Editing an antibody Fv against Gsl2270

The target was the Gsl2270 protein of Gloeobacter violaceus, possibly a single domain of it, and the binder was an antibody Fv. Every structure here was computed, and every verdict on binding came from a predicted interface rather than a measurement.

Target sequence: MEDSSVHTTEQLKKGTVYRVLPDGHGFVQDVASKYQYVFSVTALQNYRGESVGELALRKGTEVHFRAVGDRVAYLELVH

Starting heavy and light chains: VH: QVQLVQSGAEMKKPGSSVKVSCKASGGTSSINSMDWVRQAPGQGLEWMGGIFPRFDLTKYAEKFQGRLTITADRATNTAYMELSSLRFEDTAIYYCARFEFGDDPPDDRNYWGQGTLVTVSS VL: DIVMTQSPLSLPVTPGEPASISCRSNQSLLDVDGNNNLNWYLQRPGQSPQVLIYFASNRAPGVPDRFSGSGSGTDFTLKISRVEAEDVGVYYCMQSYGWSKTFGPGTKVDIK

Computed backbone of the complex, before any changes:
């Protein structure tokens, strides 16, 4: 099986976290389109099993992301 | 405003299945879940599970895992629960409800369906 | 698993009397956004539950101001400043911290 965990920054969407659930699911909203996507924290760049609280993901957190359909395939935080 | 209207009462035999519908009227672009809660006679409220219809993302309480299925039809704004292998203790009123209070203000009259009585008897 | 308790379980009242209901969780319901994920519901006899309070202290639209909620973290209180006859029913707290919800056992408020 090929390793599918490598993501590029090309064509990443700009978004903000809209909501995060303690079970590790969350939603991001595209800044430009306002379209909302669902993510799991496992899509986060370099995710190592941190809880939502340890990741400090909250409403308004800026992200860059790539989506497939309505789902986030790759997510990274912006400083 | 959201109004939740459920399907009518059901009489079922042990071992059978029941499917209850919940139609949301008053559209919204909200990402809120549609959840199912039951109440046995004289008892409190018990959360069973829910669905985020836009994302087809479901979650079930552990005690219902394996016999509860929750689905949604976005075209009709209708969610469904199906409970299989019914037992006498599944006799209850089954409610659909919305619990998420993101940026949308809650509507105090439309956040719960009217309830569907399911009676399981031989 | 988040466990919710309520006290008292039965609360006889006289109209015009204040009432106070306690709700406690075994885990903090305060999220990273600063919201306490605790809701209060009233189920009047023969009716579906209806929301009274969300995020611990916000009254839902149409709820009279005699209802107020307070508390943070693990300890929460619902107060009714002057009980009216239509306030009879069972009051439930519910944690909404995650997707899996947990209700308290309920407090039956009844006219003495």
């Amino acid at each position: 099986m090929e390793d599918s965990s490598v993501h590029t920054t090309e064509q990443l969407k700009k978004g903000t976290v809209y909501r995060v659930l303690p079970d590790g699911h969350g939603f991001v909203q595209d800044v430009a389109s306002k379209y909302q996507y669902v993510f799991s924290v496992t899509a986060l760049q370099n995710y190592r099993g941190e809880s939502v609280g340890e990741l400090a993901l909250r409403k308004g957190t800026e992200v860059h992301f790539r989506a497939v359909g309505d789902r986030v395939a790759y997510l990274e935080l912006v400083h | 405003q959201v109004q939740l209207v459920q399907s009518g009462a059901e009489m079922k035999k042990p071992g059978s299945s029941v499917k209850v519908s919940c139609k949301a009227s008053g559209g919204t672009s909200s990402i809120n879940s549609m959840d199912w809660v039951r109440q046995a006679p004289g008892q409190g409220l018990e959360w069973m599970g829910g669905i985020f219809p836009r994302f087809d993302l479901t979650k079930y309480a552990e005690k219902f895992q394996g016999r509860l299925t929750i689905t949604a039809d976005r075209a009709t704004n209708t969610a469904y629960m199906e409970l299989s292998s019914l037992r006498f203790e599944d006799t209850a009123i089954y409610y659909c409800a919305r619990f998420e209070f993101g940026d949308d203000p809650p509507d105090d009259r439309n956040y719960w369906g009217q309830g569907t009585l399911v009676t399981v008897s031989s | 698993d988040i466990v919710m308790t309520q006290s008292p379980l039965s609360l006889p009242v006289t109209p015009g009397e204040p009432a106070s209901i306690s709700c406690r969780s075994n885990q903090s319901l305060l999220d990273v956004d600063g919201n306490n994920n605790l809701n209060w519901y009233l189920q009047r006899p023969g009716q579906s539950p209806q929301v009274l309070i969300y995020f611990a202290s916000n009254r839902a639209p149409g709820v009279p101001d005699r209802f107020s909620g307070s508390g943070s973290g693990t300890d929460f209180t619902l107060k009714i400043s002057r009980v009216e006859a239509e306030d009879v029913g069972v009051y439930y707290c519910m944690q909404s911290y995650g997707w899996s919800k947990t209700f308290g056992p309920g407090t039956k408020v009844d006219i003495k």

The site lay mainly on strands and loops of the target. It combined aromatic and nonpolar side chains (Tyr18, Pro22, Phe27, Tyr37, Val38) with polar and charged ones (Arg19, Asp23, Gln36, Lys59, Asp70, Arg71). Residues are numbered sequentially along each chain, not by an antibody scheme. Each design was compared with the parent, the best design up to that point.

1. Heavy-chain p.Phe55Tyr was combined with light-chain p.Tyr97Phe and p.Trp99Ser. Phe55, in CDR-H2, had packed against target Phe27, Tyr37, Val38 and Asp70, its backbone hydrogen-bonding to target Arg71. In CDR-L3, Tyr97 had rested on target Pro22 and Trp99 had grazed target Asp23. Computed binding went down, and the starting design remained the parent. No reliable pose emerged, so contacts could not show which edit was responsible.

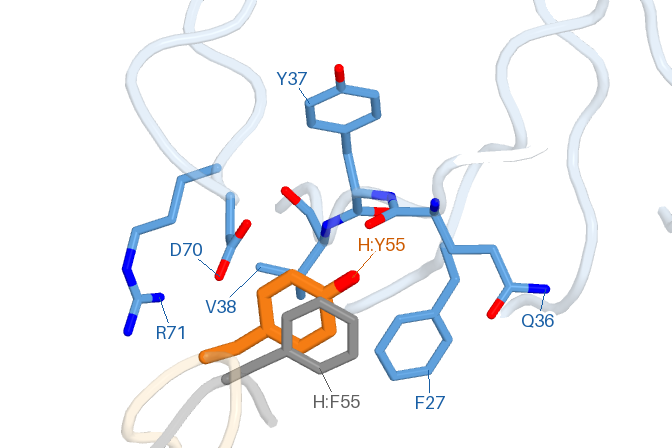
Heavy-chain p.Phe55Tyr laid onto the parent's pose near target Phe27, Tyr37 and Val38, with the old side chain gray, the new one orange and target residues blue. Each close-up shows one of several predicted models, with close polar atoms joined by dashes; the description keeps to bonds found in a majority of the models.

2. Heavy-chain p.Arg54His changed a CDR-H2 residue that had lain against target Gln36 and hydrogen-bonded to its backbone. The edit was predicted to be deleterious and was dropped. The complex could not be modelled confidently, but histidine, shorter and usually uncharged, may have been unable to reproduce arginine's interactions.

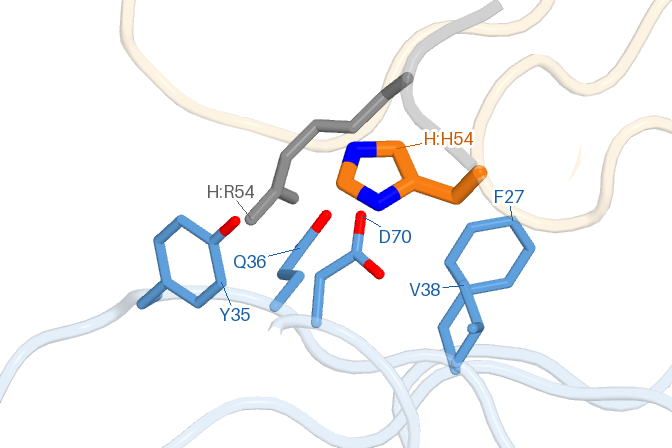
Heavy-chain p.Arg54His near target Tyr35, Gln36 and Asp70.

3. Heavy-chain p.Phe55Tyr and light-chain p.Trp99Ser were paired, altering the ring beside target Phe27 and Val38 and the one grazing target Asp23. The design was predicted to bind more weakly and was discarded. Again the pose was uncertain. The light-chain Tyr97 edit was therefore unnecessary for such a loss, although the other two edits remained unseparated.

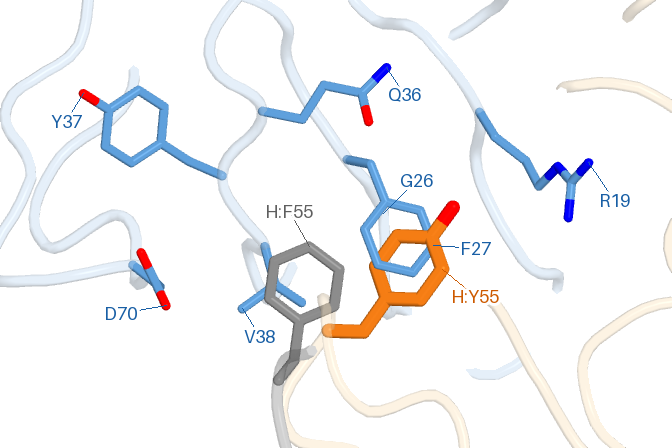
Heavy-chain p.Phe55Tyr laid onto the parent's pose beside target Phe27, Gln36, Tyr37 and Val38.

4. Heavy-chain p.Asn32Tyr and p.Asp56Gly accompanied light-chain p.Tyr97Phe. Asn32, in CDR-H1, had made no stable target contact, Asp56 had brushed target Arg71, and Tyr97 had packed against target Pro22. Computed binding went up sharply, and this design became the parent. The edited positions kept the same contacts, but CDR-H3 changed: heavy-chain Phe101 packed against target Arg19 and heavy-chain Asp108 formed a salt bridge with it, while heavy-chain Asp103 lost its bridge to target Lys59. The benefit may have come indirectly, through loop positioning, and could not be assigned to one edit.

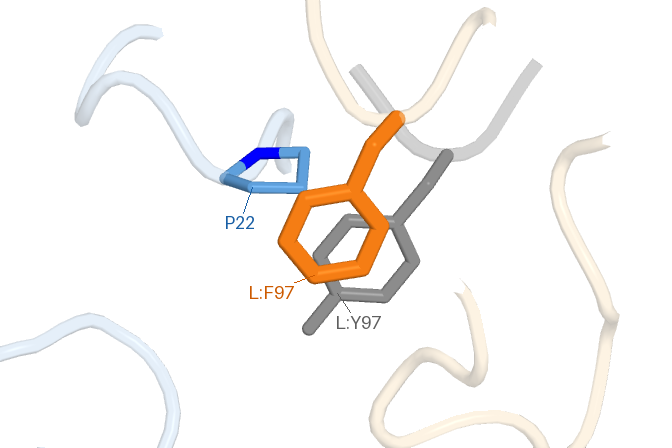
Light-chain p.Tyr97Phe beside target Pro22.

5. Light-chain p.Trp99Glu replaced the tryptophan that only skimmed target Asp23. This was expected to reduce affinity, so the parent stood. Glutamate touched Asp23 just as lightly, and heavy-chain Arg54 gained packing and a salt bridge with target Asp70. Charge repulsion was possible, but both serine-bearing designs had also suffered, suggesting that the large ring might support the antibody's own loops.

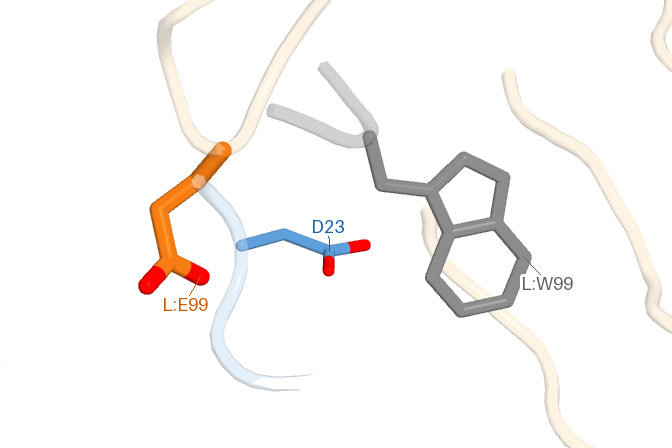
Light-chain p.Trp99Glu near target Asp23, with the parent laid onto the new pose.

6. Heavy-chain p.Ile31Phe and p.Phe55Ile exchanged aliphatic and aromatic side chains. Ile31 had packed against target Tyr18, Phe27 and Gln36, and Phe55 against target Phe27, Tyr37, Val38 and Asp70. The pair was predicted to hurt binding and was set aside. Phe31 kept the same partners, whereas Ile55 touched Val38, Asp70 and Arg71 but lost Phe27, Tyr37 and the backbone hydrogen bond to Arg71. Losing the ring at position 55 was the likelier cause.

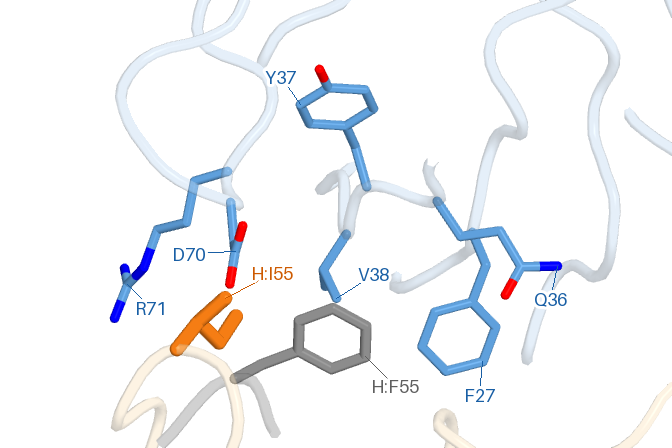
Heavy-chain p.Phe55Ile among target Phe27, Tyr37, Val38, Asp70 and Arg71.

7. Heavy-chain p.Phe101Leu altered a CDR-H3 residue that had packed against target Arg19 and made a backbone hydrogen bond to target Tyr18. The design was predicted to bind more tightly and became the parent. Leucine lost that bond but contacted both Arg19 and target Phe27. Heavy-chain Gly102 gained a backbone hydrogen bond to Arg19, heavy-chain Pro105 packed against it, and light-chain Asp33 formed a salt bridge with target Arg58. A smaller side chain that was still hydrophobic probably let the loop settle around Arg19.

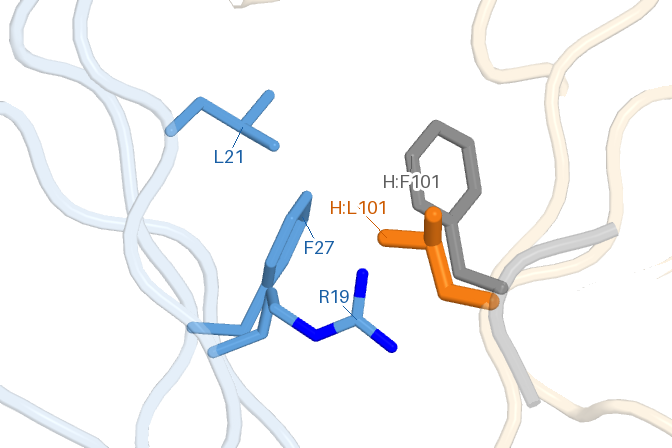
Heavy-chain p.Phe101Leu beside target Arg19, Leu21 and Phe27.

8. Heavy-chain p.Phe55Tyr and p.Leu57Met were joined by light-chain p.Phe97Val. Phe55 had occupied the patch around target Phe27 and Val38, Leu57 had contacted target His25, and Phe97 had contacted target Pro22. The combination was predicted to be neutral and was not kept. Tyr55 retained the old contacts and added a hydrogen bond to the backbone of target Gln36. Met57 moved to Val38, Val97 stayed on Pro22, and heavy-chain Arg54 shifted its packing from Gln36 to target Tyr35. Gains and losses may have cancelled, but tyrosine could evidently fit at position 55.

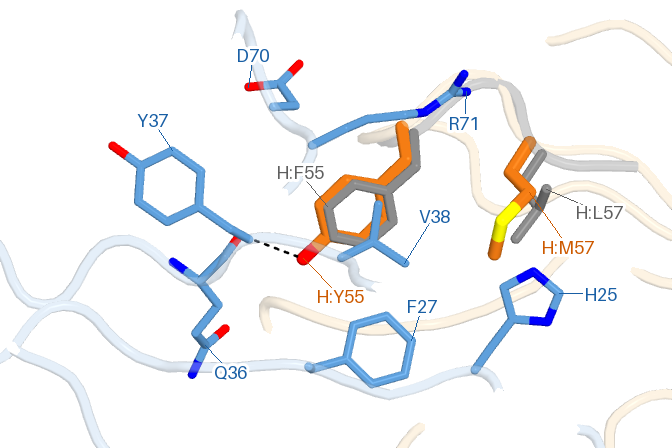
Heavy-chain p.Phe55Tyr and p.Leu57Met near target His25, Phe27, Gln36 and Val38.

9. Heavy-chain p.Ser30Gly and p.Phe52Leu changed a serine hydrogen-bonded to target Gln36 and a ring packed against target Phe27. Computed binding went down steeply, and both edits were dropped. Gly30 made no lasting contact, while Leu52 still reached Phe27. Despite some new contacts elsewhere, heavy-chain Ile31 and Asp103 lost their interactions with target Tyr18. The missing hydroxyl, a more flexible backbone or the loss of ring-to-ring packing could each have contributed.

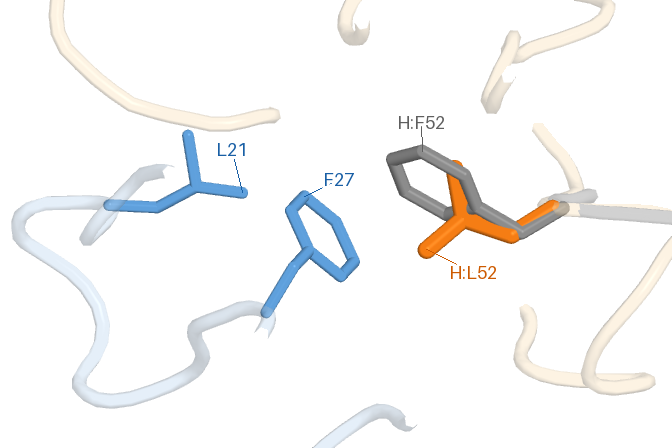
Heavy-chain p.Phe52Leu beside target Leu21 and Phe27.

10. Heavy-chain p.Leu57Ile and p.Leu101Phe were combined with light-chain p.Phe97Leu. The old residues had packed, respectively, against target His25, target Arg19 and Phe27, and target Pro22. The edits were expected to reduce affinity and were not retained. Ile57 made only glancing contacts, and Leu97 stayed on Pro22. Phe101 regained its backbone bond to target Tyr18 but missed Phe27, and heavy-chain Gly102 and Pro105 let go of Arg19. This mirrored design 7, suggesting that position 101 explained at least part of the loss.

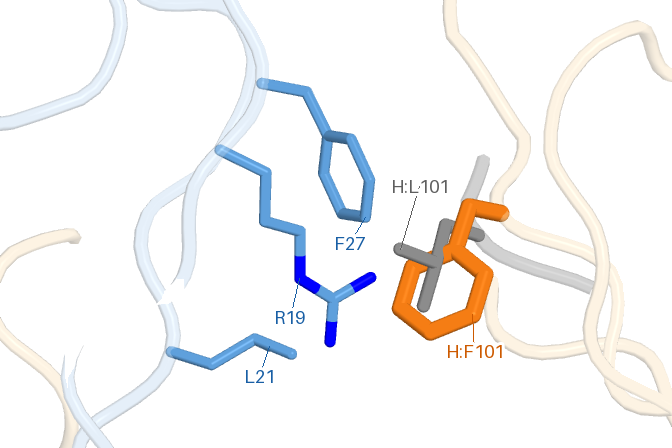
Heavy-chain p.Leu101Phe beside target Arg19, Leu21 and Phe27.

11. Heavy-chain p.Pro105Asp and light-chain p.Phe97Met replaced residues packed against target Arg19 and Pro22, respectively. Together they were predicted to be deleterious, leaving the parent unchanged. Asp105 formed a salt bridge with Arg19 and Met97 remained on Pro22, while heavy-chain Arg54 lost a hydrogen bond to target Gln36. The new charge pair may not have repaid the loss of proline's rigidity and packing, though methionine could also have been costly.

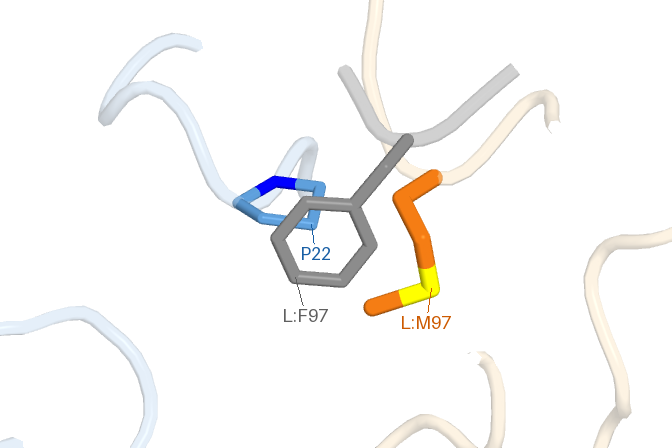
Light-chain p.Phe97Met beside target Pro22.

12. Heavy-chain p.Leu101Gln and p.Pro105Leu changed two CDR-H3 residues lying against target Arg19, the first also touching target Phe27. The design was predicted to bind far more weakly and was discarded. It yielded no dependable pose. A polar amide in a hydrophobic contact and a loop loosened by removing proline were both plausible causes.

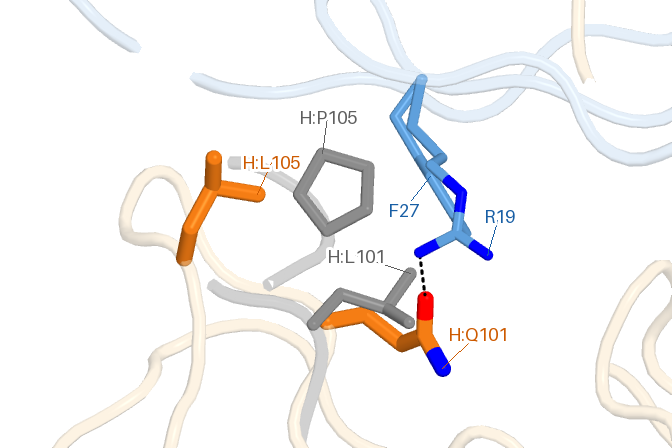
Heavy-chain p.Leu101Gln and p.Pro105Leu near target Arg19 and Phe27.

13. Heavy-chain p.Phe55Tyr was paired with light-chain p.Asn36Tyr. Phe55 had packed against target Phe27, Tyr37, Val38 and Asp70, whereas Asn36, in CDR-L1, had no stable target contact. The pair was expected to enhance affinity, and the design became the parent. Tyr55 kept its predecessor's contacts, packed against target Gln36 and hydrogen-bonded to that residue's backbone, roles that heavy-chain Arg54 gave up. Light-chain Tyr36 made no stable contact either. The added hydroxyl at position 55 offered a plausible explanation, but an indirect light-chain effect could not be excluded.

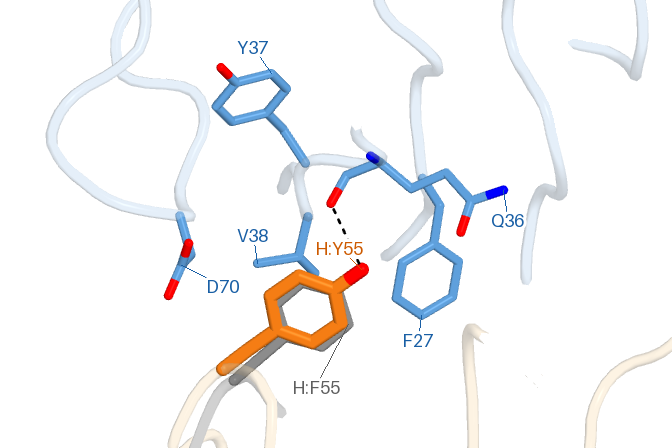
Heavy-chain p.Phe55Tyr among target Phe27, Gln36, Tyr37, Val38 and Asp70.

14. Heavy-chain p.Ser30Thr, p.Arg54Leu and p.Leu101Gln were made together. Ser30 and Arg54 had hydrogen-bonded to target Gln36, Arg54 had also lain against target Tyr35, and Leu101 had packed against target Arg19 and Phe27. Computed binding went down greatly, and the parent was retained. With no trustworthy pose, the cause stayed uncertain. Gln101 was shared with design 12, but leucine at position 54 also removed a hydrogen-bonding side chain.

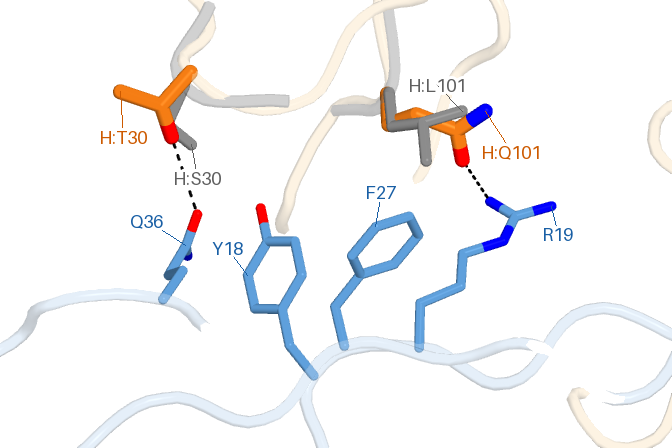
Heavy-chain p.Leu101Gln and p.Ser30Thr near target Tyr18, Arg19, Phe27 and Gln36.

15. Heavy-chain p.Tyr55Phe, p.Pro105Asp and p.Asn110Asp were combined. Tyr55 had included target Gln36 among its partners, Pro105 had packed against target Arg19, and Asn110, in CDR-H3, had no stable target contact. The edits were predicted to hurt binding and were dropped. Phe55 lost both interactions with Gln36, whose backbone bonded to heavy-chain Arg54 again. Asp105 formed a salt bridge with Arg19, and Asp110 made no stable contact. The result fitted preferences for Tyr55 and Pro105 without isolating either.

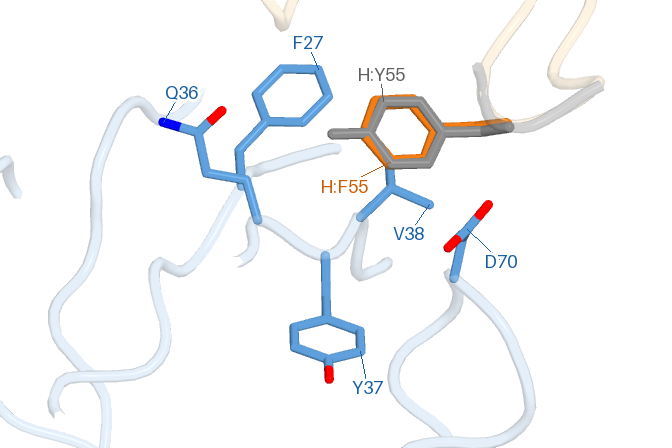
Heavy-chain p.Tyr55Phe among target Phe27, Gln36, Tyr37, Val38 and Asp70.

Design 13 was the best overall. It carried heavy-chain p.Asn32Tyr, p.Phe55Tyr, p.Asp56Gly and p.Phe101Leu, with light-chain p.Asn36Tyr and p.Tyr97Phe. It was predicted to bind much more tightly than the starting design, although confidence in its interface was only moderate.

Final heavy and light chains: VH: QVQLVQSGAEMKKPGSSVKVSCKASGGTSSIYSMDWVRQAPGQGLEWMGGIFPRYGLTKYAEKFQGRLTITADRATNTAYMELSSLRFEDTAIYYCARFELGDDPPDDRNYWGQGTLVTVSS VL: DIVMTQSPLSLPVTPGEPASISCRSNQSLLDVDGNYNLNWYLQRPGQSPQVLIYFASNRAPGVPDRFSGSGSGTDFTLKISRVEAEDVGVYYCMQSFGWSKTFGPGTKVDIK

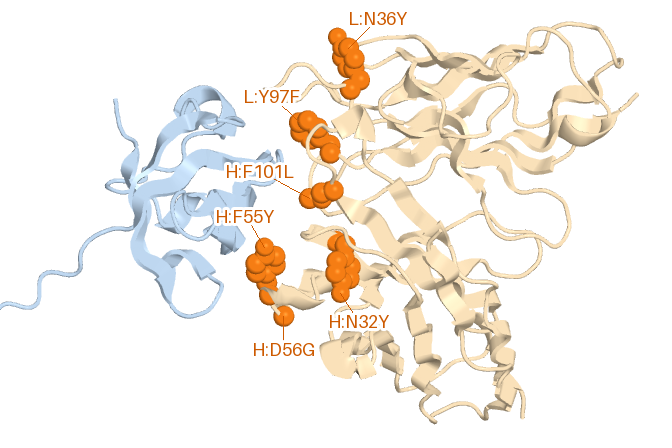
The final complex, with the target pale blue, the binder pale orange and side chains that differ from the start shown as orange spheres.

For this target, the predictions favored hydrophobic cover of Phe27 by heavy-chain Ile31, Phe52, Leu101 and an aromatic ring at position 55, probably best a tyrosine that also bonded to the target Gln36 backbone. Heavy-chain Ser30 and Arg54 supplied further hydrogen bonds to Gln36. Around target Arg19, the favored arrangement was a compact hydrophobic residue at heavy-chain 101, a backbone bond from Gly102, packing from Pro105 and a salt bridge from Asp108. At the edges, heavy-chain Lys59 paired with target Asp23, and light-chain Phe97 covered target Pro22.

The clearest edits to avoid, because each was tested alone, were histidine at heavy-chain 54, a return to phenylalanine at heavy-chain 101 and glutamate at light-chain 99. Combined edits also argued against polarity at heavy-chain 101, replacing heavy-chain Pro105, removing the ring at heavy-chain 55 and trimming heavy-chain Ser30 and Phe52 together. Overall, the predictions favored close packing and well-placed hydrogen bonds, and an extra salt bridge was no guarantee of improvement.